The target is an imelysin-like domain-containing protein from Actinomycetes, possibly a single domain of the full protein. Its binding site is mostly helical, mixing hydrophobic patches with acidic side chains, and includes a strand near the N-terminus.

Target sequence: MSIELVANVGKLKDVVAGLQYKPEDLANGASDLIEEVQNTKITGEEEAFSHIDLVDFSGNVEGAQQAYASLRPGLEKIDANLVNQIDQQFRAVLTVLDGYRDPSALGGYRTYTPALQASDAPKLTAVIQPLHQSLSTVAQKVVSPN

Starting 71-residue minibinder: SWTVELVKVRPVAPLDDIDEDRLQASLQRKADAVVRRAEEDEAVVPVSVPVYRKGSDRPTSLLLFLRVRRH

The two are predicted to dock like this:
Amino acid sequence: MSIELVANVGKLKDVVAGLQYKPEDLANGASDLIEEVQNTKITGEEEAFSHIDLVDFSGNVEGAQQAYASLRPGLEKIDANLVNQIDQQFRAVLTVLDGYRDPSALGGYRTYTPALQASDAPKLTAVIQPLHQSLSTVAQKVVSPN
Amino acid sequence: SWTVELVKVRPVAPLDDIDEDRLQASLQRKADAVVRRAEEDEAVVPVSVPVYRKGSDRPTSLLLFLRVRRH
């Protein structure tokens, strides 16, 4: 079976260079990155052969955190309690991920074997779900004028 | 055979100094996974792709929408 990848790095870079970063787009992007963790990374289905799902997980969290960091100063003026909650939720996720660091493993995180997924998927879900829920409310707050 | 095409990129964070070889490898890996999981002859699916800056071993991520099509 052959796969033709029409997308390439050059085209991707050009698209990224032309992006506008409206607050609601950043908020939706952060929420979507965390949602995808739940849908594809924790399940192990996307990386069924490579088992680097935790590497991808960490990239999603970092991307979401970067988008949130751009929004945080404005959001704090709007809803400081939500900011405190999201800050705590990111810390909780990062603390859990730190427990999977393995400098000897490919990409620096433990291989996400079926055994590890079966044992730890509930813990990963439990720590990521609250963050996703909170981030999903941010776009409305940053785009609404009142 | 299948084609995988970039439809759009959701803005998450500005990126510079991207390691292009690693990005190409990640794109191919994700395209393979999307095709492997495809349930229809054509679909547009969201996919996160790890992105490394040159000299960094810690990725961030881009969120893409990819069209997967069998032909």

All structures and binding changes described here were computed from predicted complexes, not measured. Each round mutated the parent sequence, the best binder design up to that point.

## Round 1: L15V and V35A

Binder loop residue Leu15 had no stable contact, while helical Val35 lay against target Met1 and Ile3. Predicted binding was essentially unchanged, and the parent stayed. Val15 grazed target Val16 and Ala35 retained Met1, suggesting that neither larger side chain was essential.

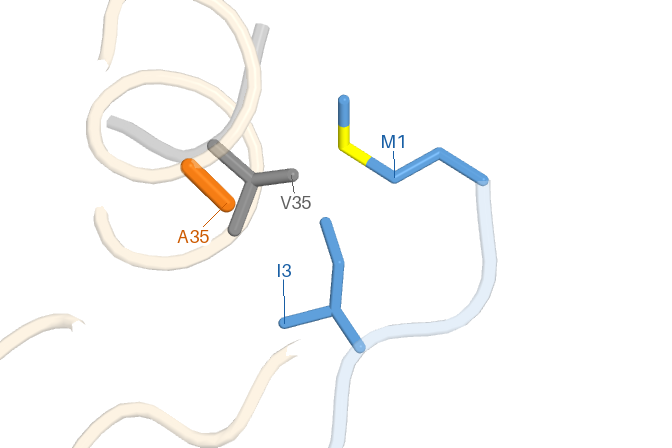
V35A beside target Met1 and Ile3, with the old side chain gray, the new one orange and target residues blue. Here and below, any dashes link polar atoms that lie close in one sampled model; the text goes by what most predictions agree on, which may be fewer bonds.

## Round 2: L15V and S61A

L15V was paired with a mutation of Ser61, which from the binder's third strand touched target Gly59 and hydrogen-bonded to Asn60. The modelled interface improved, and this became the parent. Ala61 only brushed target Leu33, Gly59 and Asn60, and Val15 had no lasting partner. Binder Pro50 gained target Asp56, but did so in round 1 too, so the contacts leave the improvement unexplained.

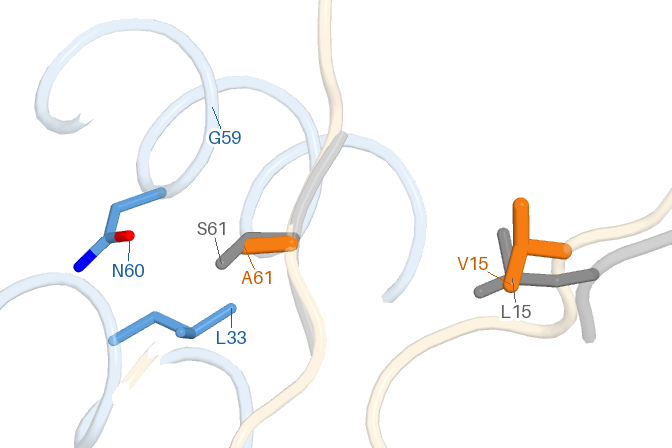
S61A and L15V, shown with target Leu33, Gly59 and Asn60.

## Round 3: E5V, K30W and A61H

Binder Glu5 grazed target Val6, and Ala61 sat lightly by Gly59. Lys30, on the binder's helix, formed salt bridges with target Glu46, Glu47 and Asp56. The variant was computed to be highly unfavorable and was dropped. It could not be placed reliably on the target. Putting a bulky, neutral indole in an acidic cluster is a plausible cause, though not an isolated one.

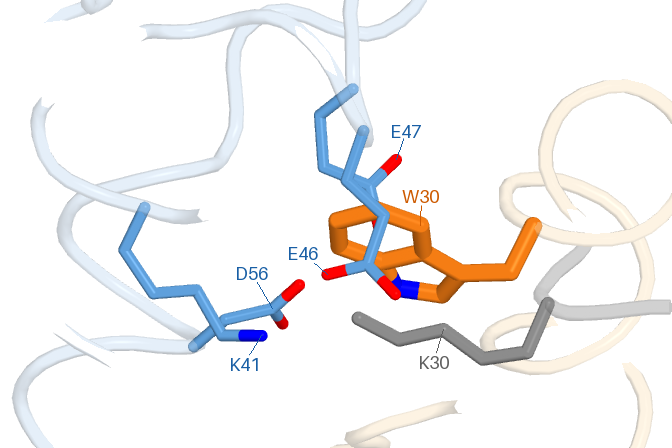
K30W overlaid on the parent's pose, near target Lys41, Glu46, Glu47 and Asp56.

## Round 4: R37P and S48P

Binder Arg37 paired with target Glu45, while Ser48, in the second strand, hydrogen-bonded to target Glu36, Lys41 and Asn60. Predicted affinity was far lower, and the parent stood. No trustworthy pose emerged. Proline offers neither charge, hydroxyl nor backbone NH, so it could have disrupted both these bonds and the binder's fold.

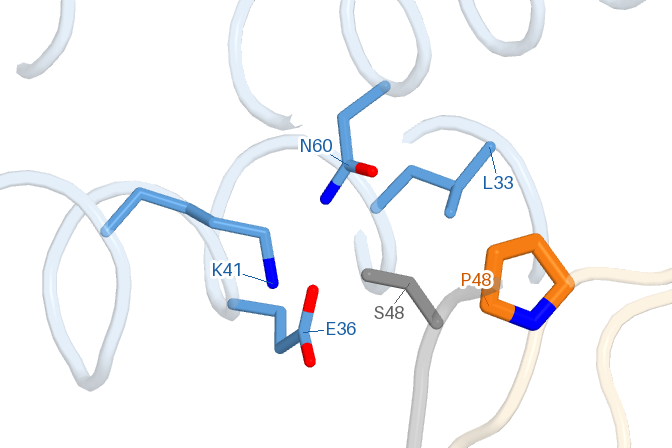
S48P overlaid on the parent's pose, among target Leu33, Glu36, Lys41 and Asn60.

## Round 5: V12R

Binder loop residue Val12 rested on target Gly29 and Leu33. The mutation was predicted to diminish binding and was not kept. Arg12 hydrogen-bonded to target Gln66 instead, and binder Leu63 also lost Leu33. In this parent, the polar bond apparently did not repay the lost hydrophobic packing.

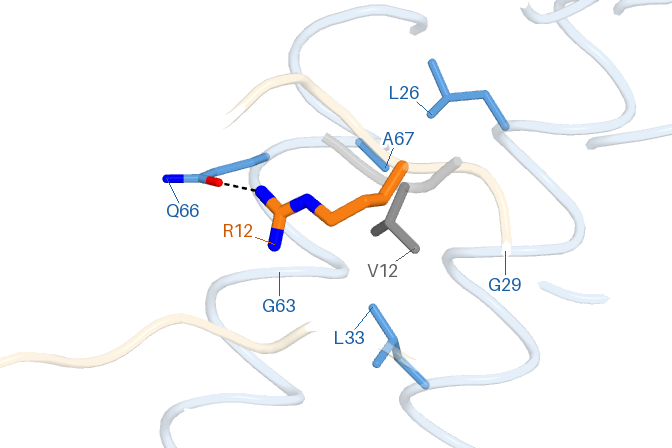
V12R with nearby target residues, including Gly29, Leu33 and Gln66.

## Round 6: V12R and R36A

V12R was combined with a mutation of binder Arg36, which lay against target Phe49 and hydrogen-bonded to the Glu46 backbone. The pair was predicted to bind much worse and was discarded. Its placement was uncertain, but comparison with round 5 suggests that shortening Arg36 added to the damage.

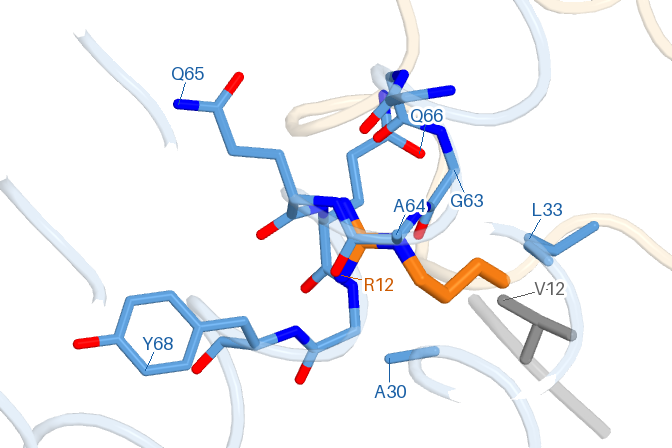
V12R overlaid on the parent's pose, near target Leu33, Gly63 and Gln66.

## Round 7: A33R, V35A and A61S

Binder Ala33 sat against target Glu46, Val35 covered Met1 and Ile3, and Ala61 skimmed Gly59 and Asn60. The modelled interface deteriorated, so the parent remained. Ser61 regained its bond to target Asn60 and Ala35 held Ile3, but Arg33 found no stable partner. Binder Arg29 lost its salt bridge to target Glu47, perhaps disturbed by the extra arginine.

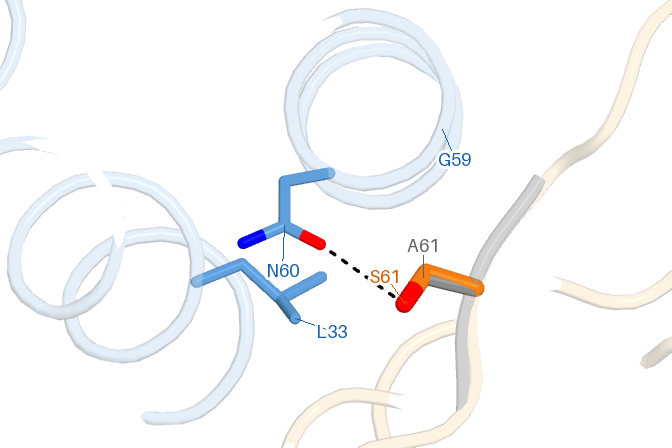
A61S beside target Leu33, Gly59 and Asn60.

## Round 8: V12R, A33R and V35A

These mutations replaced the binder residues touching target Gly29 and Leu33 (Val12), Glu46 (Ala33), and Met1 and Ile3 (Val35). They were predicted to diminish binding sharply, and none was kept. Arg12 reached target Gln66, Arg33 met Glu47 and Ala35 retained Ile3. Binder Arg36, however, lost both Phe49 and the Glu46 backbone, which may have compounded the cost of V12R.

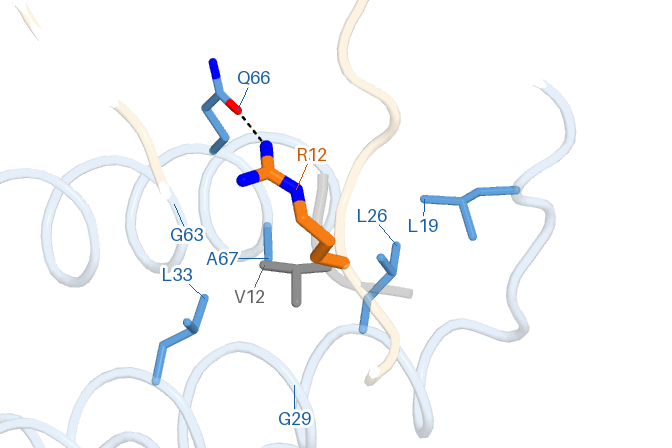
V12R with surrounding target residues, including Leu19, Leu33 and Gln66.

## Round 9: A33R

Binder Ala33, lying against target Glu46, was now mutated alone. Predicted affinity was lower, and alanine stayed. Arg33 touched Glu46 without forming a salt bridge, while binder Arg36 lost its bond to that residue's backbone. An acidic neighbor, it seems, does not guarantee a useful ion pair.

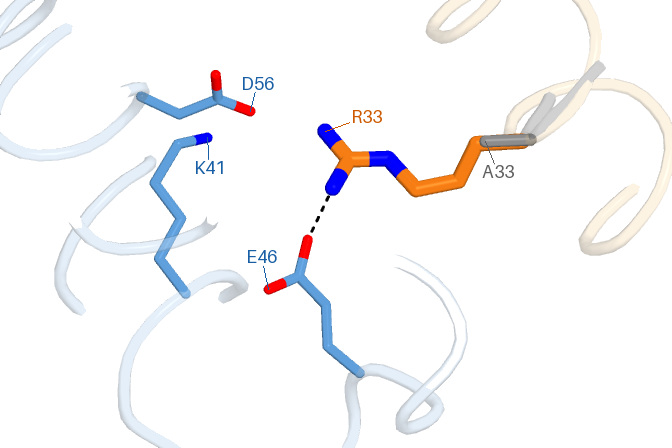
A33R near target Lys41, Glu46 and Asp56.

## Round 10: L6Y, K30E and V47T

In the binder's strands, Leu6 contacted target Ala7 and Leu12, and Val47 grazed Glu36 and Glu46. Binder Lys30 bridged to the acidic cluster. The combination was computed to be unfavorable and was set aside. Tyr6 kept target Leu12 and Thr47 still grazed Glu36, but Glu30 lost the salt bridges and faced Glu36's like charge. Charge reversal was the likeliest cause, though it was not tested alone.

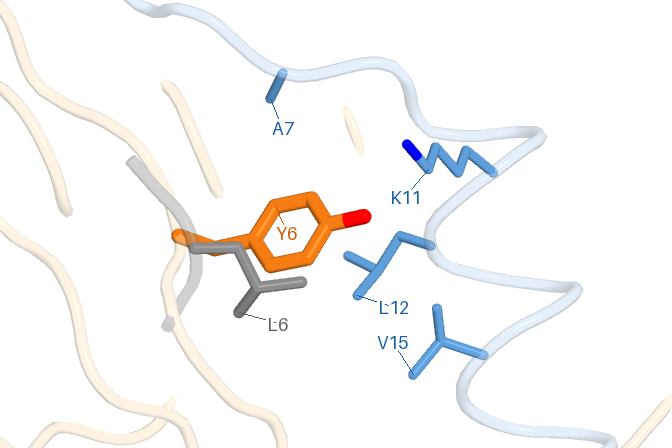
L6Y among target Ala7, Lys11, Leu12 and Val15.

## Round 11: V35A, A61S and F65D

Binder Val35 touched target Met1 and Ile3, Ala61 barely reached Gly59 and Asn60, and Phe65 in the third strand had no stable contact. This variant was predicted to bind better and became the parent. Ala35 kept target Ile3, while Ser61 hydrogen-bonded to Asn60 and the Gly59 backbone. Binder Val15 gained a backbone bond to target Val16, and Val12 slipped off Gly29. Asp65 had no steady partner, so any contribution was presumably indirect; no single mutation can be credited.

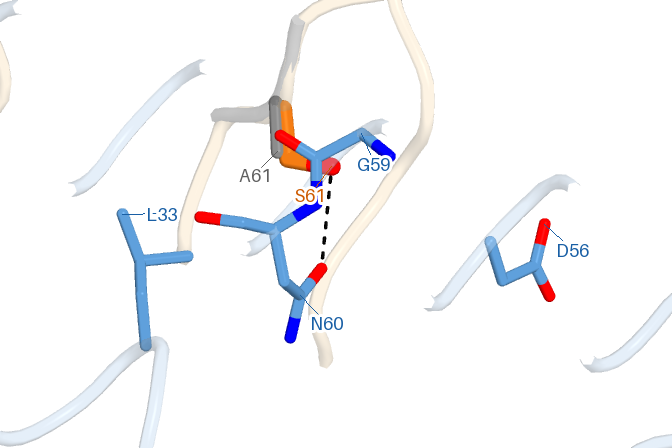
A61S near target Leu33, Asp56, Gly59 and Asn60.

## Round 12: R37N and T60Y

Binder Arg37 formed a salt bridge with target Glu45, and third-strand Thr60 touched Glu62 and hydrogen-bonded to the Gly63 backbone. The modelled interface deteriorated greatly, leaving the parent in place. Asn37 scarcely reached Glu45, and Tyr60 spread over target Glu62, Gly63 and Gln66 without the hydrogen bond. Either lost polar interaction could have mattered.

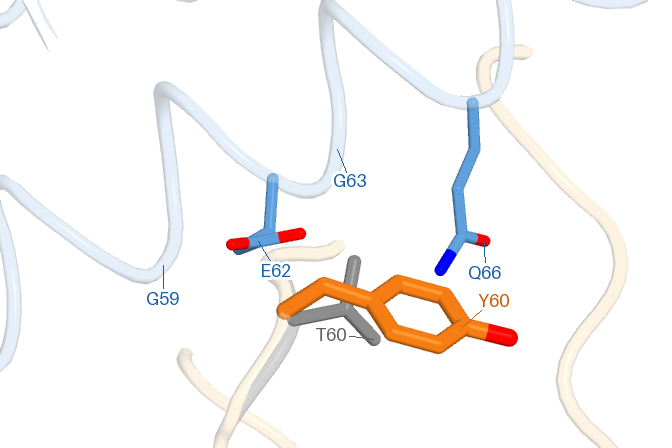
T60Y against target Gly59, Glu62, Gly63 and Gln66.

## Round 13: R36A

Binder Arg36, resting on target Phe49, was mutated alone. The variant was predicted to bind worse and was rejected. Ala36 made no lasting contact, probably because a methyl group cannot replace a long side chain lying against an aromatic ring.

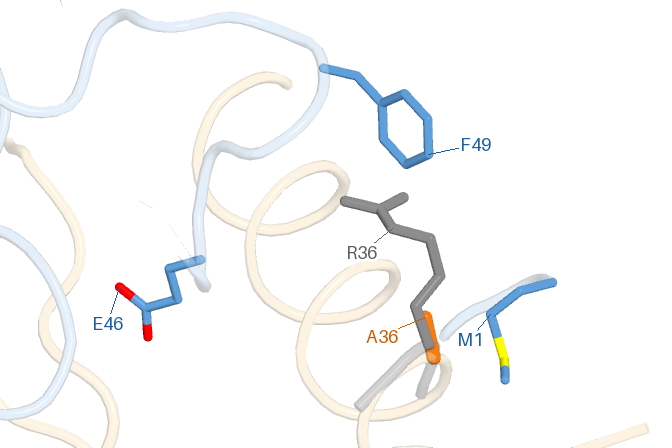
R36A near target Met1, Glu46 and Phe49.

## Round 14: L27Y, Y52I and R58Y

The binder's helical Leu27 lightly touched target Leu5, Ala7, Val9 and Leu12. In its loops, Tyr52 grazed target Val55, and Arg58 lay near the like-charged Arg101. Predicted affinity was much lower, and the parent was retained. Tyr27 pressed on target Leu5 and Leu12, Ile52 had no partner, and Tyr58 skimmed Arg101. Binder Val15 and Ile18 lost target Val16, but the contacts do not identify the responsible mutation.

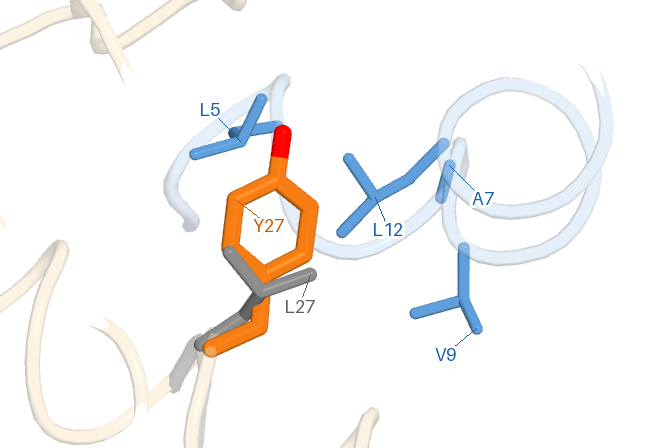
L27Y among target Leu5, Ala7, Val9 and Leu12.

## Round 15: V12R

In the current parent, binder Val12 only brushed target Leu19, Tyr21, Leu26 and Leu33. The mutation was predicted to boost binding and was carried forward. Arg12 again hydrogen-bonded to target Gln66, and now also lay against Leu19. Unlike in round 5, valine had little packing to give up, which may explain the opposite result.

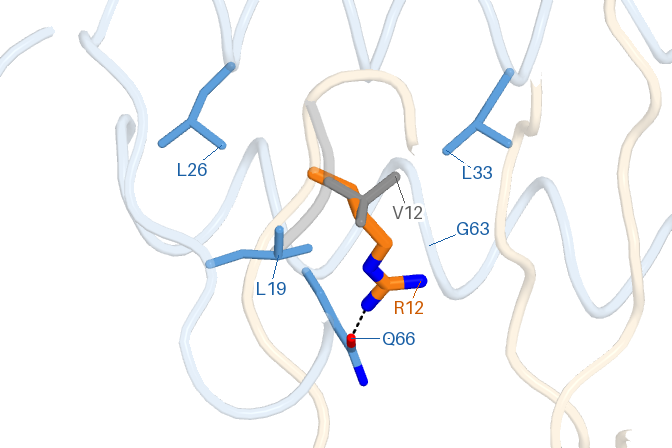
V12R among target Leu19, Leu26, Leu33, Gly63 and Gln66.

## Round 16: E5D and L63A

Binder Glu5 rested on target Val6, and third-strand Leu63 on Asp32 and Leu33. The pair was computed to be strongly unfavorable and was dropped. Asp5 kept Val6, but Ala63 lost both partners, and binder Arg10 lost its salt bridge to Asp32. Removing leucine's bulk probably mattered more, although binder Leu6 also lost its backbone bond to Val6.

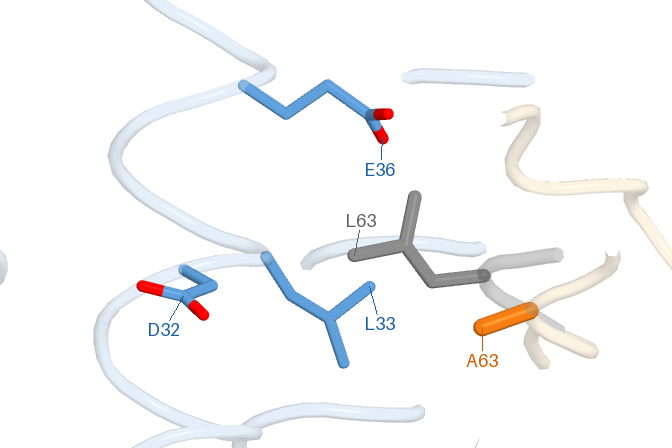
L63A beside target Asp32, Leu33 and Glu36.

## Round 17: A33R

Binder Ala33 still sat against target Glu46. This time predicted binding hardly moved, and the parent stayed. Arg33 only grazed Glu46, while binder Arg29 and Arg36 lost some packing. Again no salt bridge formed; the contacts do not explain why the earlier penalty disappeared.

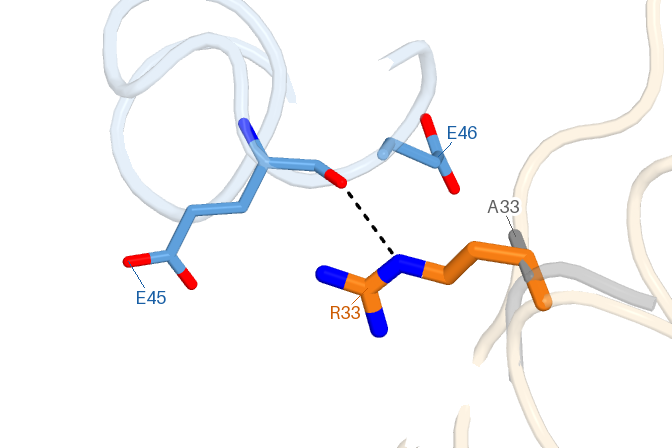
A33R near target Glu45 and Glu46.

## The resulting design

The best design came from round 15 and carried V12R, L15V, V35A and F65D, with Ser61 restored. It was predicted to bind far better than the start, with a confidently modelled interface.

Final sequence: SWTVELVKVRPRAPVDDIDEDRLQASLQRKADAVARRAEEDEAVVPVSVPVYRKGSDRPTSLLLDLRVRRH

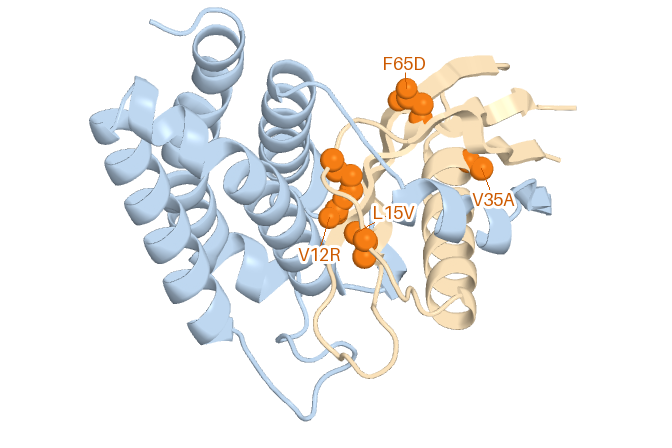
The final complex, with the target pale blue, the binder pale orange and side chains differing from the start as orange spheres.

## What the predictions favor

The modelled interface rested on backbone pairing between binder Trp2, Val4 and Leu6 and the target's N-terminal strand, with aliphatic binder residues covering hydrophobic patches: Leu6, Leu23 and Leu62 on target Leu12, and Leu63 on Leu33. Positive charges at binder positions 10, 29, 30 and 37 matched target Asp32, Glu45, Glu46, Glu47 and Asp56, while the long Arg36 reached Phe49. Small hydroxyl residues at binder positions 48, 60 and 61 supplied hydrogen bonds around target Glu36, Asn60 and Gly63. Several of these preferences rest on contacts or combined mutations alone.

Alanine sufficed at binder positions 33 and 35, and arginine at 12 was favored only in the parent where valine had loosened. The predictions argue against shortening Arg36 or adding arginine at 33 and, less directly, against removing the charges at 30 and 37, shrinking Leu63, or putting proline in the helix or second strand.